# Fitting a nanobody to a DUF4440 protein

A phenylalanine on a helix marks this site on a DUF4440 domain-containing protein from Bacteroidota, amid leucines and charged side chains. All structures and binding outcomes here are computer predictions, with designs ranked by a model's assessment of the interface and nothing measured.

Target sequence: MNSQELIELTKDLIYHATHFDVPYVKEIYADKFLIANVDKDGGVETLNKEQLVAFVQGNKNANIAPLSTKTEFHYAICDENMGMVVITRELELNGKPSRKFLTVIWENISGKWQVVKESSIVRD

Starting nanobody: QLQLVESGGGLVQAGGSLRLSCTASGSSNIMGWFRQGPGKEREFVAVIFVSDGTTYYVDSVKGRFTISRDNAKNTLYLQMNSLKSEDTAVYYCAAAEPQSWSYDYWGKGTRVTVSS

Co-folded model of the target and the binder:
């Protein structure tokens, strides 16, 4: 695994998550997964794997159209065991364009690369 | 712009019950309750997926709290039974847009105090 391969893996993650591919999400996210969503005042809310899968399943069941895949890759680094990818995803919140900065932490667990942690903050 | 307004908080004795309400200015498929106790971080309590009625709860409230929704009134409820002092918190209604993996809309909260 090198940084470019990790970027491609993260592009695959983004595509499948935005298309509500529940089987993919269940497999690619580790059981210990946690995302910390940070607001502008430093407040934090967290979601675990069960809650994230429920989000994806709920959106699929509601027939929500696939979401935007527009993503800017800022940084990627990895070794044989762990990786980190820093991205900005473009979205719409409150009817206005918005940007979410994310750090995605990957781990090689028994020969399989999985997402183990994420951190996010909404930027204007 | 989705606006959320909570009500129904108050002072209650341990073992008692309260029902919280959250009136929404629009619809969202993913709606839930969070709480923040004194000196603690905001924590997840419960979520309902309006499209199929699926619910999830934090373990500490399972069997005691019930989340539900009245689609006609666009109102979310949290029925809280067998209240304990550790349930003392400001309770927040929250909703998520499909475009994010987070709760993007928050009410201002309603205070619940459980006395022993």
């Amino acid at each position: 695994m090198n940084s470019q391969e990790l970027i491609e893996l993260t592009k695959d993650l983004i595509y499948h998550a935005t298309h509500f591919d529940v089987p993919y999400v269940k497999e690619i996210y580790a059981d210990k997964f946690l995302i910390a969503n940070v607001d502008k005042d430093g407040g934090v809310e967290t979601l675990n794997k069960e809650q994230l899968v429920a989000f994806v399943q709920g959106n699929k069941n509601a027939n929500i159209a696939p979401l935007s895949t527009k993503t800017e890759f800022h940084y990627a680094i990895c070794d044989e065991n762990m990786g980190m990818v820093v991205i900005t995803r473009e979205l719409e919140l409150n009817g206005k364009p918005s940007r979410k900065f994310l750090t995605v932490i990957w781990e090689n667990i028994s020969g399989k690369w999985q997402v183990v942690k994420e951190s996010s903050i909404v930027r204007d | 712009q989705l606006q959320l307004v909570e009500s129904g908080g108050g002072l209650v004795q341990a073992g008692g019950s309260l029902r919280l309400s959250c009136t929404a200015s629009g619809s969202s498929n993913i709606m839930g309750w969070f709480r923040q106790g004194p000196g603690k971080e905001r924590e997840f309590v419960a979520v309902i997926f309006v499209s199929d009625g699926t619910t999830y709860y934090v373990d500490s409230v399972k069997g005691r709290f019930t989340i539900s929704r009245d689609n006609a009134k666009n109102t979310l409820y949290l029925q809280m039974n067998s209240l304990k002092s550790e349930d003392t918190a400001v309770y927040y209604c929250a909703a998520a847009e499909p475009q994010s993996w987070s709760y993007d809309y928050w009410g201002k909260g309603t205070r619940v105090t459980v006395s022993s």

Numbering is sequential along each chain and follows no antibody scheme. That phenylalanine is target Phe55, initially met by binder Ile30, Phe49, Ala96 and Tyr103. Each round makes replacements in the running best nanobody, and they carry forward only where stated.

## CDR3 and its neighbours

What does p.Tyr105Ser do at the end of CDR3? It is expected to reduce affinity. The tyrosine rests against target Asn94 and hydrogen-bonds to its backbone. Serine is probably too short to do so, and the variant has no reliable placement.

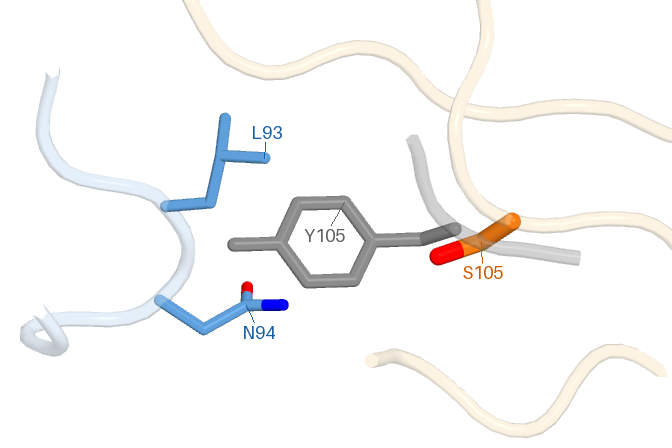
Binder p.Tyr105Ser, old side chain gray and new orange, with target Leu93 and Asn94 in blue. Only one of the repeated predictions is pictured each time, with dashes for its possible hydrogen bonds; only those that persist from model to model count as bonds in the text.

How does p.Ile30Phe + p.Pro98Tyr + p.Ser102Thr fare? It is predicted to bind worse. Binder Ile30 touches target Phe55, the proline meets target Ile64, and the serine hydrogen-bonds to target Lys100. Three larger side chains may crowd these spots, but the new pose is uncertain.

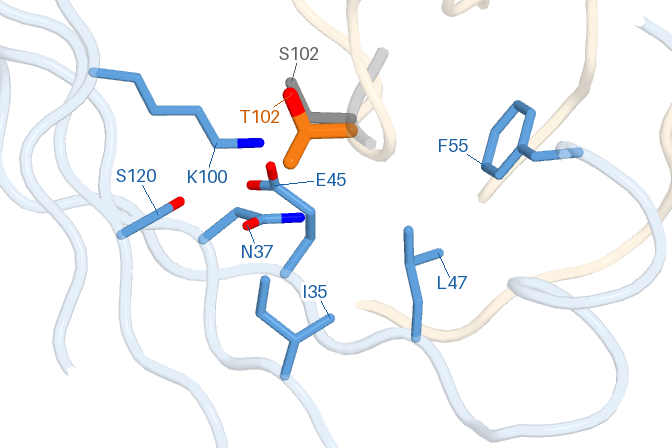
Binder p.Ser102Thr with target Asn37, Phe55 and Lys100.

What about p.Asn29Gln + p.Trp101Leu + p.Tyr103Trp? The set is inferior by the score. The original tryptophan contacts target Ala17 and Leu52, the tyrosine lies against target Glu45, Leu47 and Phe55, and the asparagine only grazes the site. Reshaping both aromatics may spoil the fit, though no dependable pose confirms it.

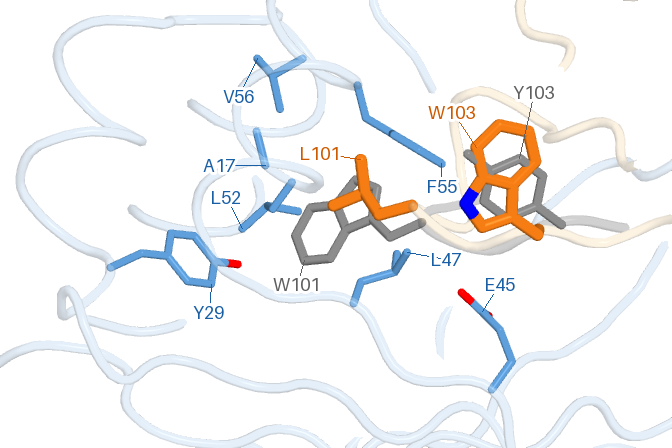
Binder p.Trp101Leu + p.Tyr103Trp among target Ala17, Leu47, Leu52 and Phe55.

What comes of p.Ser51Val + p.Glu97Asp + p.Gln99Asn + p.Trp101Phe? It is expected to enhance affinity and becomes the running best. Binder Phe101 keeps the tryptophan's packing partners and adds target Phe20, Phe55, Val56 and Leu67, while losing a backbone hydrogen bond to target Asn37. The smaller ring seems to settle further into this hydrophobic pocket.

Binder Asp97 gains a hydrogen bond to the backbone of target Asn94. The new asparagine keeps the bond to target Glu92 and adds one to target Arg89, while the valine stays on target Ala62. No single replacement can take the credit.

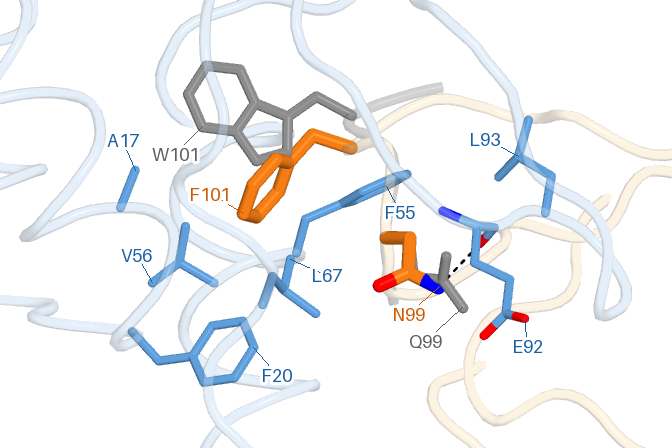
Binder p.Trp101Phe + p.Gln99Asn with target Phe20, Phe55, Leu67 and Glu92.

## The helix face and the CDR3 contacts

How does p.Phe49Ile + p.Tyr56Asn + p.Asp97Tyr + p.Pro98His compare? It is predicted to bind far worse. Two aromatics around CDR2 are removed from the target helix, where they meet Glu50, Ala54, Phe55 and Gly58, and the aspartate bonded to target Asn94 also goes. Without a trustworthy pose, the causes remain unresolved.

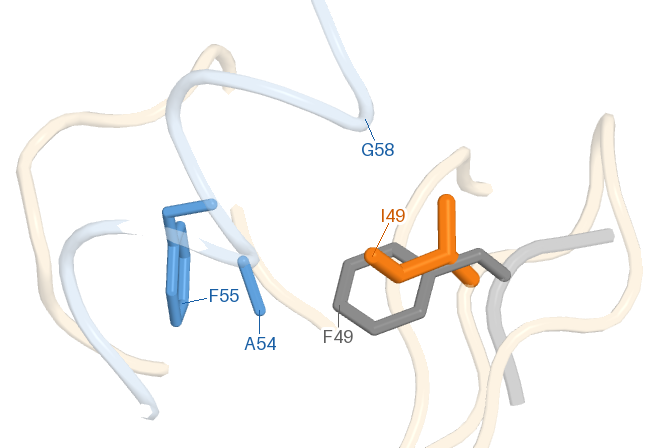
Binder p.Phe49Ile beside target Ala54, Phe55 and Gly58.

And p.Val51Leu + p.Phe101Trp + p.Ser102Tyr + p.Tyr103Arg? This round is expected to hurt greatly. It enlarges the pocket ring, replaces the serine bonded to target Lys100, and puts a charge where tyrosine covers target Leu47 and Phe55. Crowding and charge burial are plausible, but the variant cannot be placed reliably.

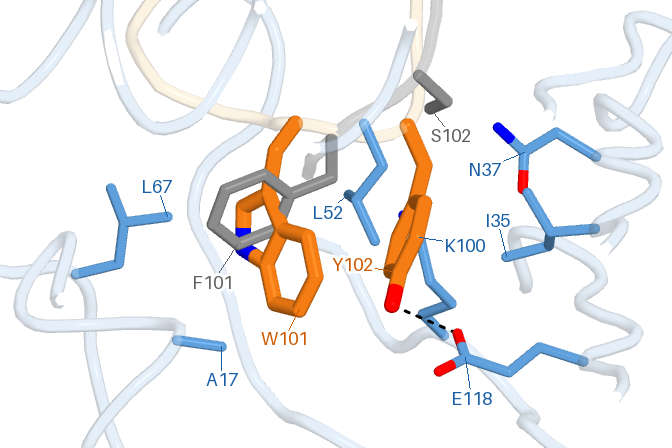
Binder p.Phe101Trp + p.Ser102Tyr with target Ala17, Asn37, Leu52 and Lys100.

What does p.Tyr56Lys do, just past CDR2? It is superior by the score and is carried forward. Packing shifts from target Glu50 to Ala54. A flexible, positive side chain may suit the neighbourhood of that glutamate, although no salt bridge appears in this structure.

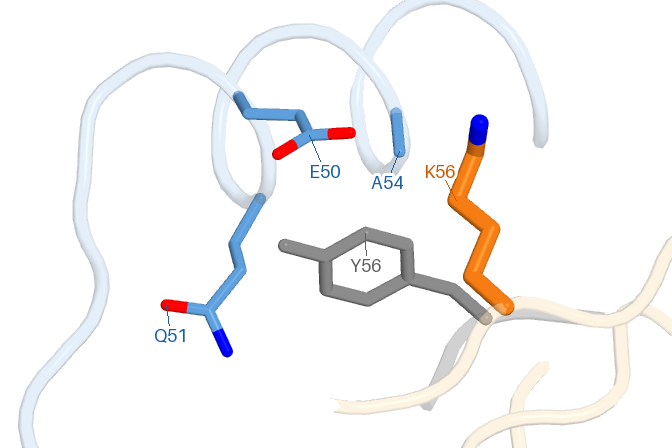
Binder p.Tyr56Lys beside target Glu50, Gln51 and Ala54.

What follows from p.Tyr105Pro? It is expected to reduce affinity sharply. Proline merely brushes target Asn94, and the hydrogen bond disappears. Binder Tyr103 also loses target Phe55, and binder Asp104 its salt bridge to target Lys100, suggesting that the rigid residue distorts the loop.

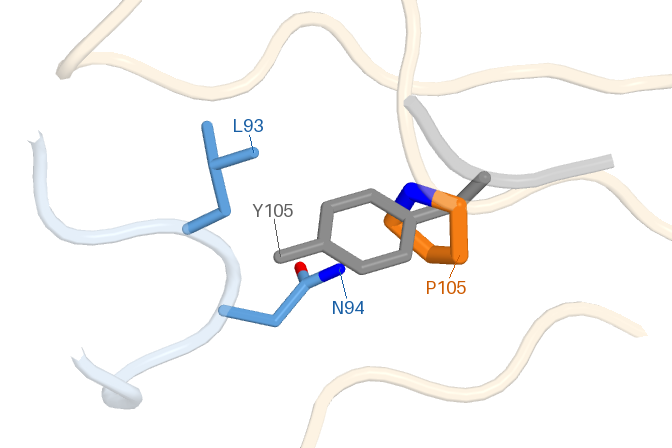
Binder p.Tyr105Pro near target Leu93 and Asn94.

Where does p.Pro98Val + p.Ser102Gly + p.Asp104Ala land? It is far inferior by the score. The serine and aspartate both make polar contacts with target Lys100 that the new side chains cannot. Trading away the lightly touching proline and adding glycine may also loosen CDR3, but no credible pose emerges.

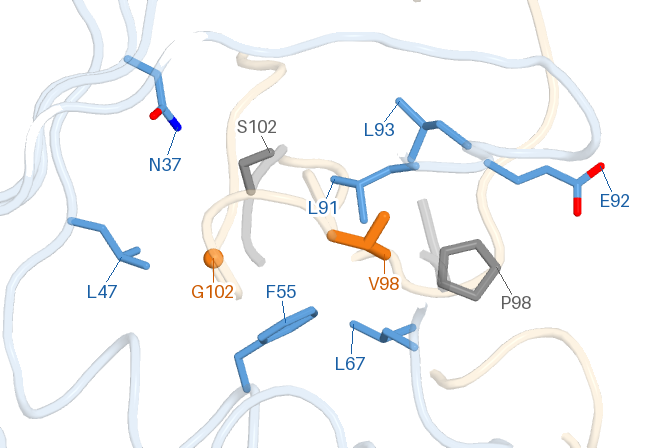
Binder p.Ser102Gly + p.Pro98Val with target Asn37, Phe55 and Leu67.

How does p.Phe49Leu fare alone? It is predicted to bind worse. Leucine keeps target Ala54 but loses Gly58, and the salt bridge to target Lys100 drops out. In this setting, a flat ring may cover the helix at its glycine more fully.

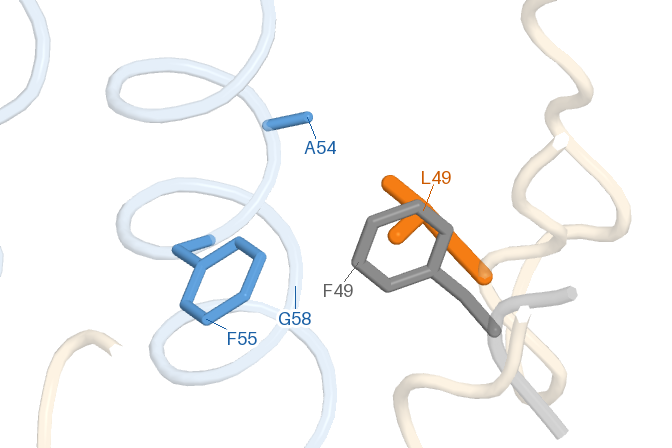
Binder p.Phe49Leu beside target Ala54, Phe55 and Gly58.

What about p.Phe49Val + p.Thr54Glu + p.Asn99Asp? Together they are expected to hurt badly. Valine hardly reaches target Ala54 and Gly58, while binder position 54 has no lasting contact before or after. Aspartate retains the bond to the backbone of target Glu92. Lost helix coverage, or a negative charge beside that glutamate, could be responsible.

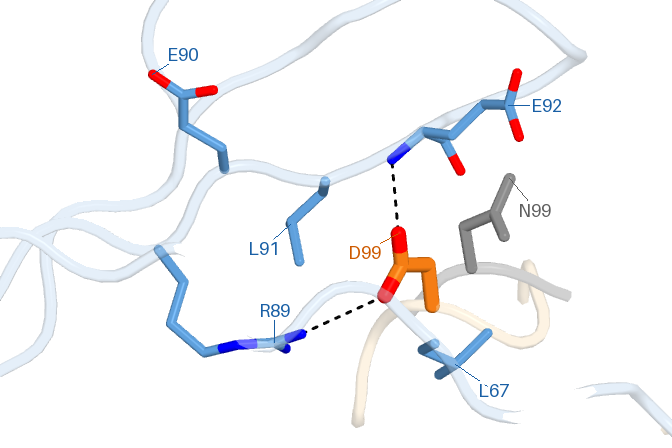
Binder p.Asn99Asp with target Arg89, Leu91 and Glu92.

## The hydrophobic pocket and its rim

What is the effect of p.Tyr103Glu? The variant is predicted to bind far worse. Tyrosine spans target Glu45, Leu47 and Phe55, so glutamate would bring a negative charge to a greasy patch edged by another acid. That mismatch is an inference, since the new pose is uncertain.

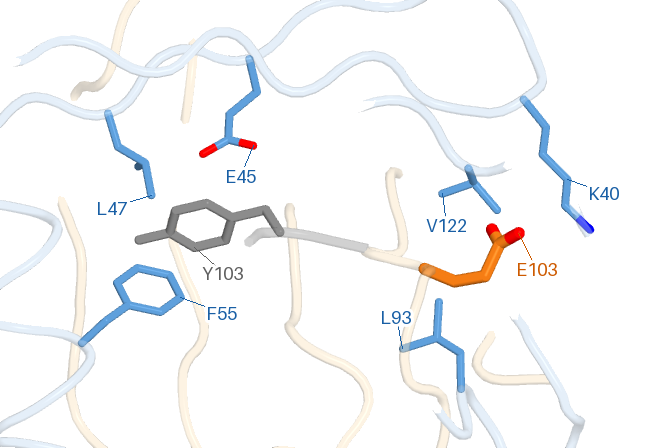
Binder p.Tyr103Glu, laid onto the earlier pose, with target Glu45, Leu47 and Phe55.

How does p.Asn29Ile + p.Asn99Arg + p.Phe101Tyr perform? By the score, it is greatly inferior. Tyrosine would add a hydroxyl among target Ala17, Phe20, Val56 and Leu67, and arginine is much longer than the asparagine bonded to target Glu92. Either could interfere, but there is no reliable structure to check.

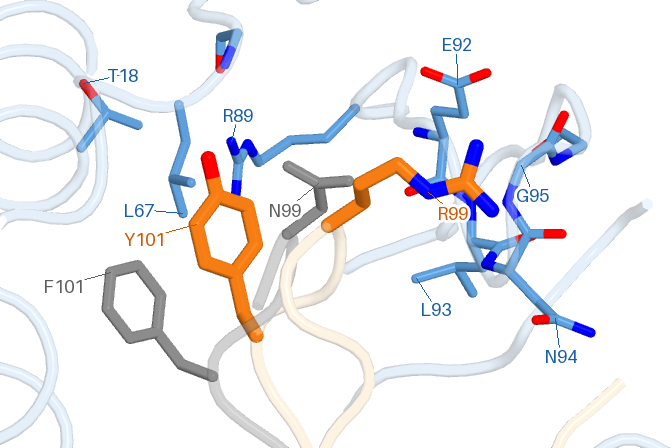
Binder p.Phe101Tyr + p.Asn99Arg, overlaid on the earlier pose, with target Leu67, Arg89 and Glu92.

And p.Ser100Asn + p.Phe101Gly + p.Tyr103Asn? This is expected to reduce affinity steeply. The serine only skims the target, whereas the two rings occupy the pocket and its rim. Their removal probably strips away hydrophobic packing, though the variant's placement is unresolved.

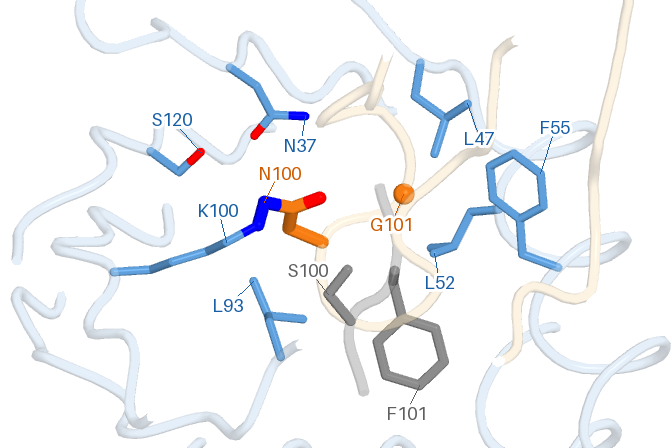
Binder p.Phe101Gly + p.Ser100Asn with target Leu52, Phe55 and Lys100.

## Around the central helix

What does p.Ile30Val + p.Phe49Leu + p.Ala96Gly bring? It is expected to help and becomes the running best. Valine still meets target Phe55, glycine scarcely does, and leucine contacts target Ala54 and Gln57. In CDR1, binder Asn29 now touches target Gly58 and hydrogen-bonds to target Asn59. Binder Arg42 gains a salt bridge to target Glu45, while the one to target Lys100 is lost. Since the leucine alone is unfavourable, its smaller companions may let the binder sit differently against the helix.

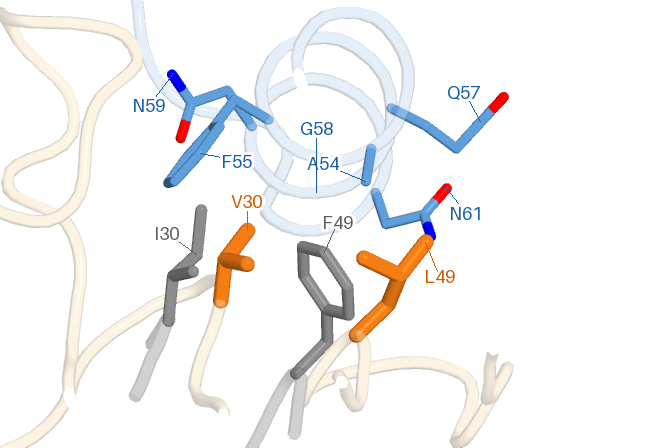
Binder p.Phe49Leu + p.Ile30Val with target Ala54, Phe55, Gln57 and Asn59.

What happens with p.Val51Ser + p.Lys56Tyr + p.Asn99Gln + p.Ser102Gly? It is predicted to bind much worse. Tyrosine forfeits the salt bridge that lysine now makes with target Glu50, glutamine loses the hydrogen bond to target Glu92, and the new serine loses target Ala62. Binder position 102 stays marginal, and the bond from binder Asp97 to target Asn94 disappears. These losses probably outweigh some added packing.

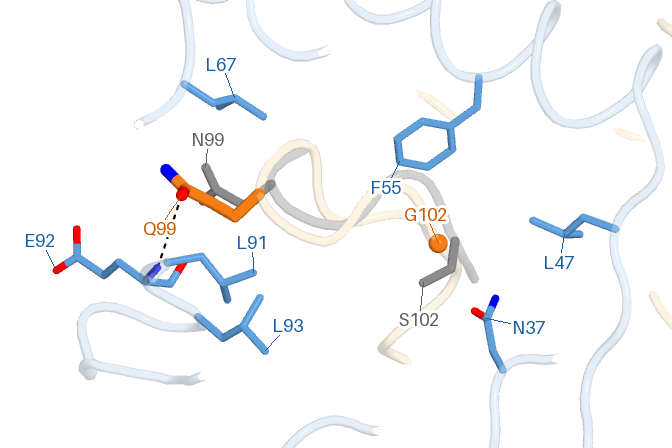
Binder p.Asn99Gln + p.Ser102Gly with target Asn37, Leu67, Leu91 and Glu92.

## The whole interface

The overall best design carries p.Ile30Val + p.Phe49Leu + p.Ser51Val + p.Tyr56Lys + p.Ala96Gly + p.Glu97Asp + p.Gln99Asn + p.Trp101Phe. It is predicted to bind far better than the start, with a confidently modelled interface.

Final sequence: QLQLVESGGGLVQAGGSLRLSCTASGSSNVMGWFRQGPGKEREFVAVILVVDGTTKYVDSVKGRFTISRDNAKNTLYLQMNSLKSEDTAVYYCAAGDPNSFSYDYWGKGTRVTVSS

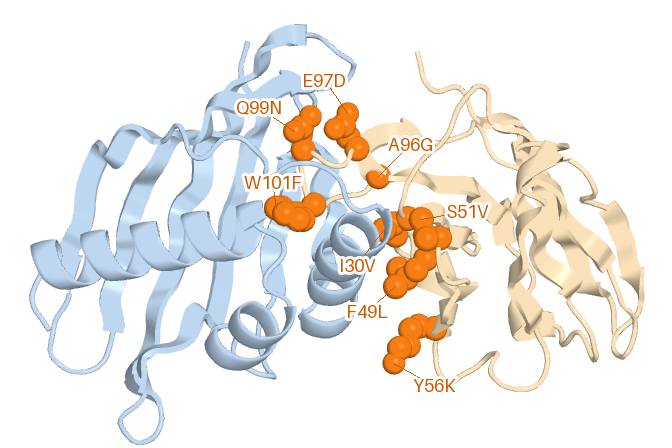
The final complex, target pale blue and binder pale orange, with side chains that differ from the start as orange spheres.

The predictions favour three binder aromatics: Phe101 in the hydrophobic pocket, Tyr103 over target Leu47 and Phe55, and Tyr105 against target Asn94. They also favour binder Lys56 near target Glu50. Short polar side chains at binder positions 97 and 99 reach the target backbone, and compact residues at 30, 49, 51 and 96 suit the helix, although these preferences rest on combined replacements.

The same predictions argue against glutamate at binder position 103, serine or proline at 105, and leucine at 49 without its smaller companions. Every combination that removes binder Phe101 or Ser102 also ranks lower, though none isolates either position.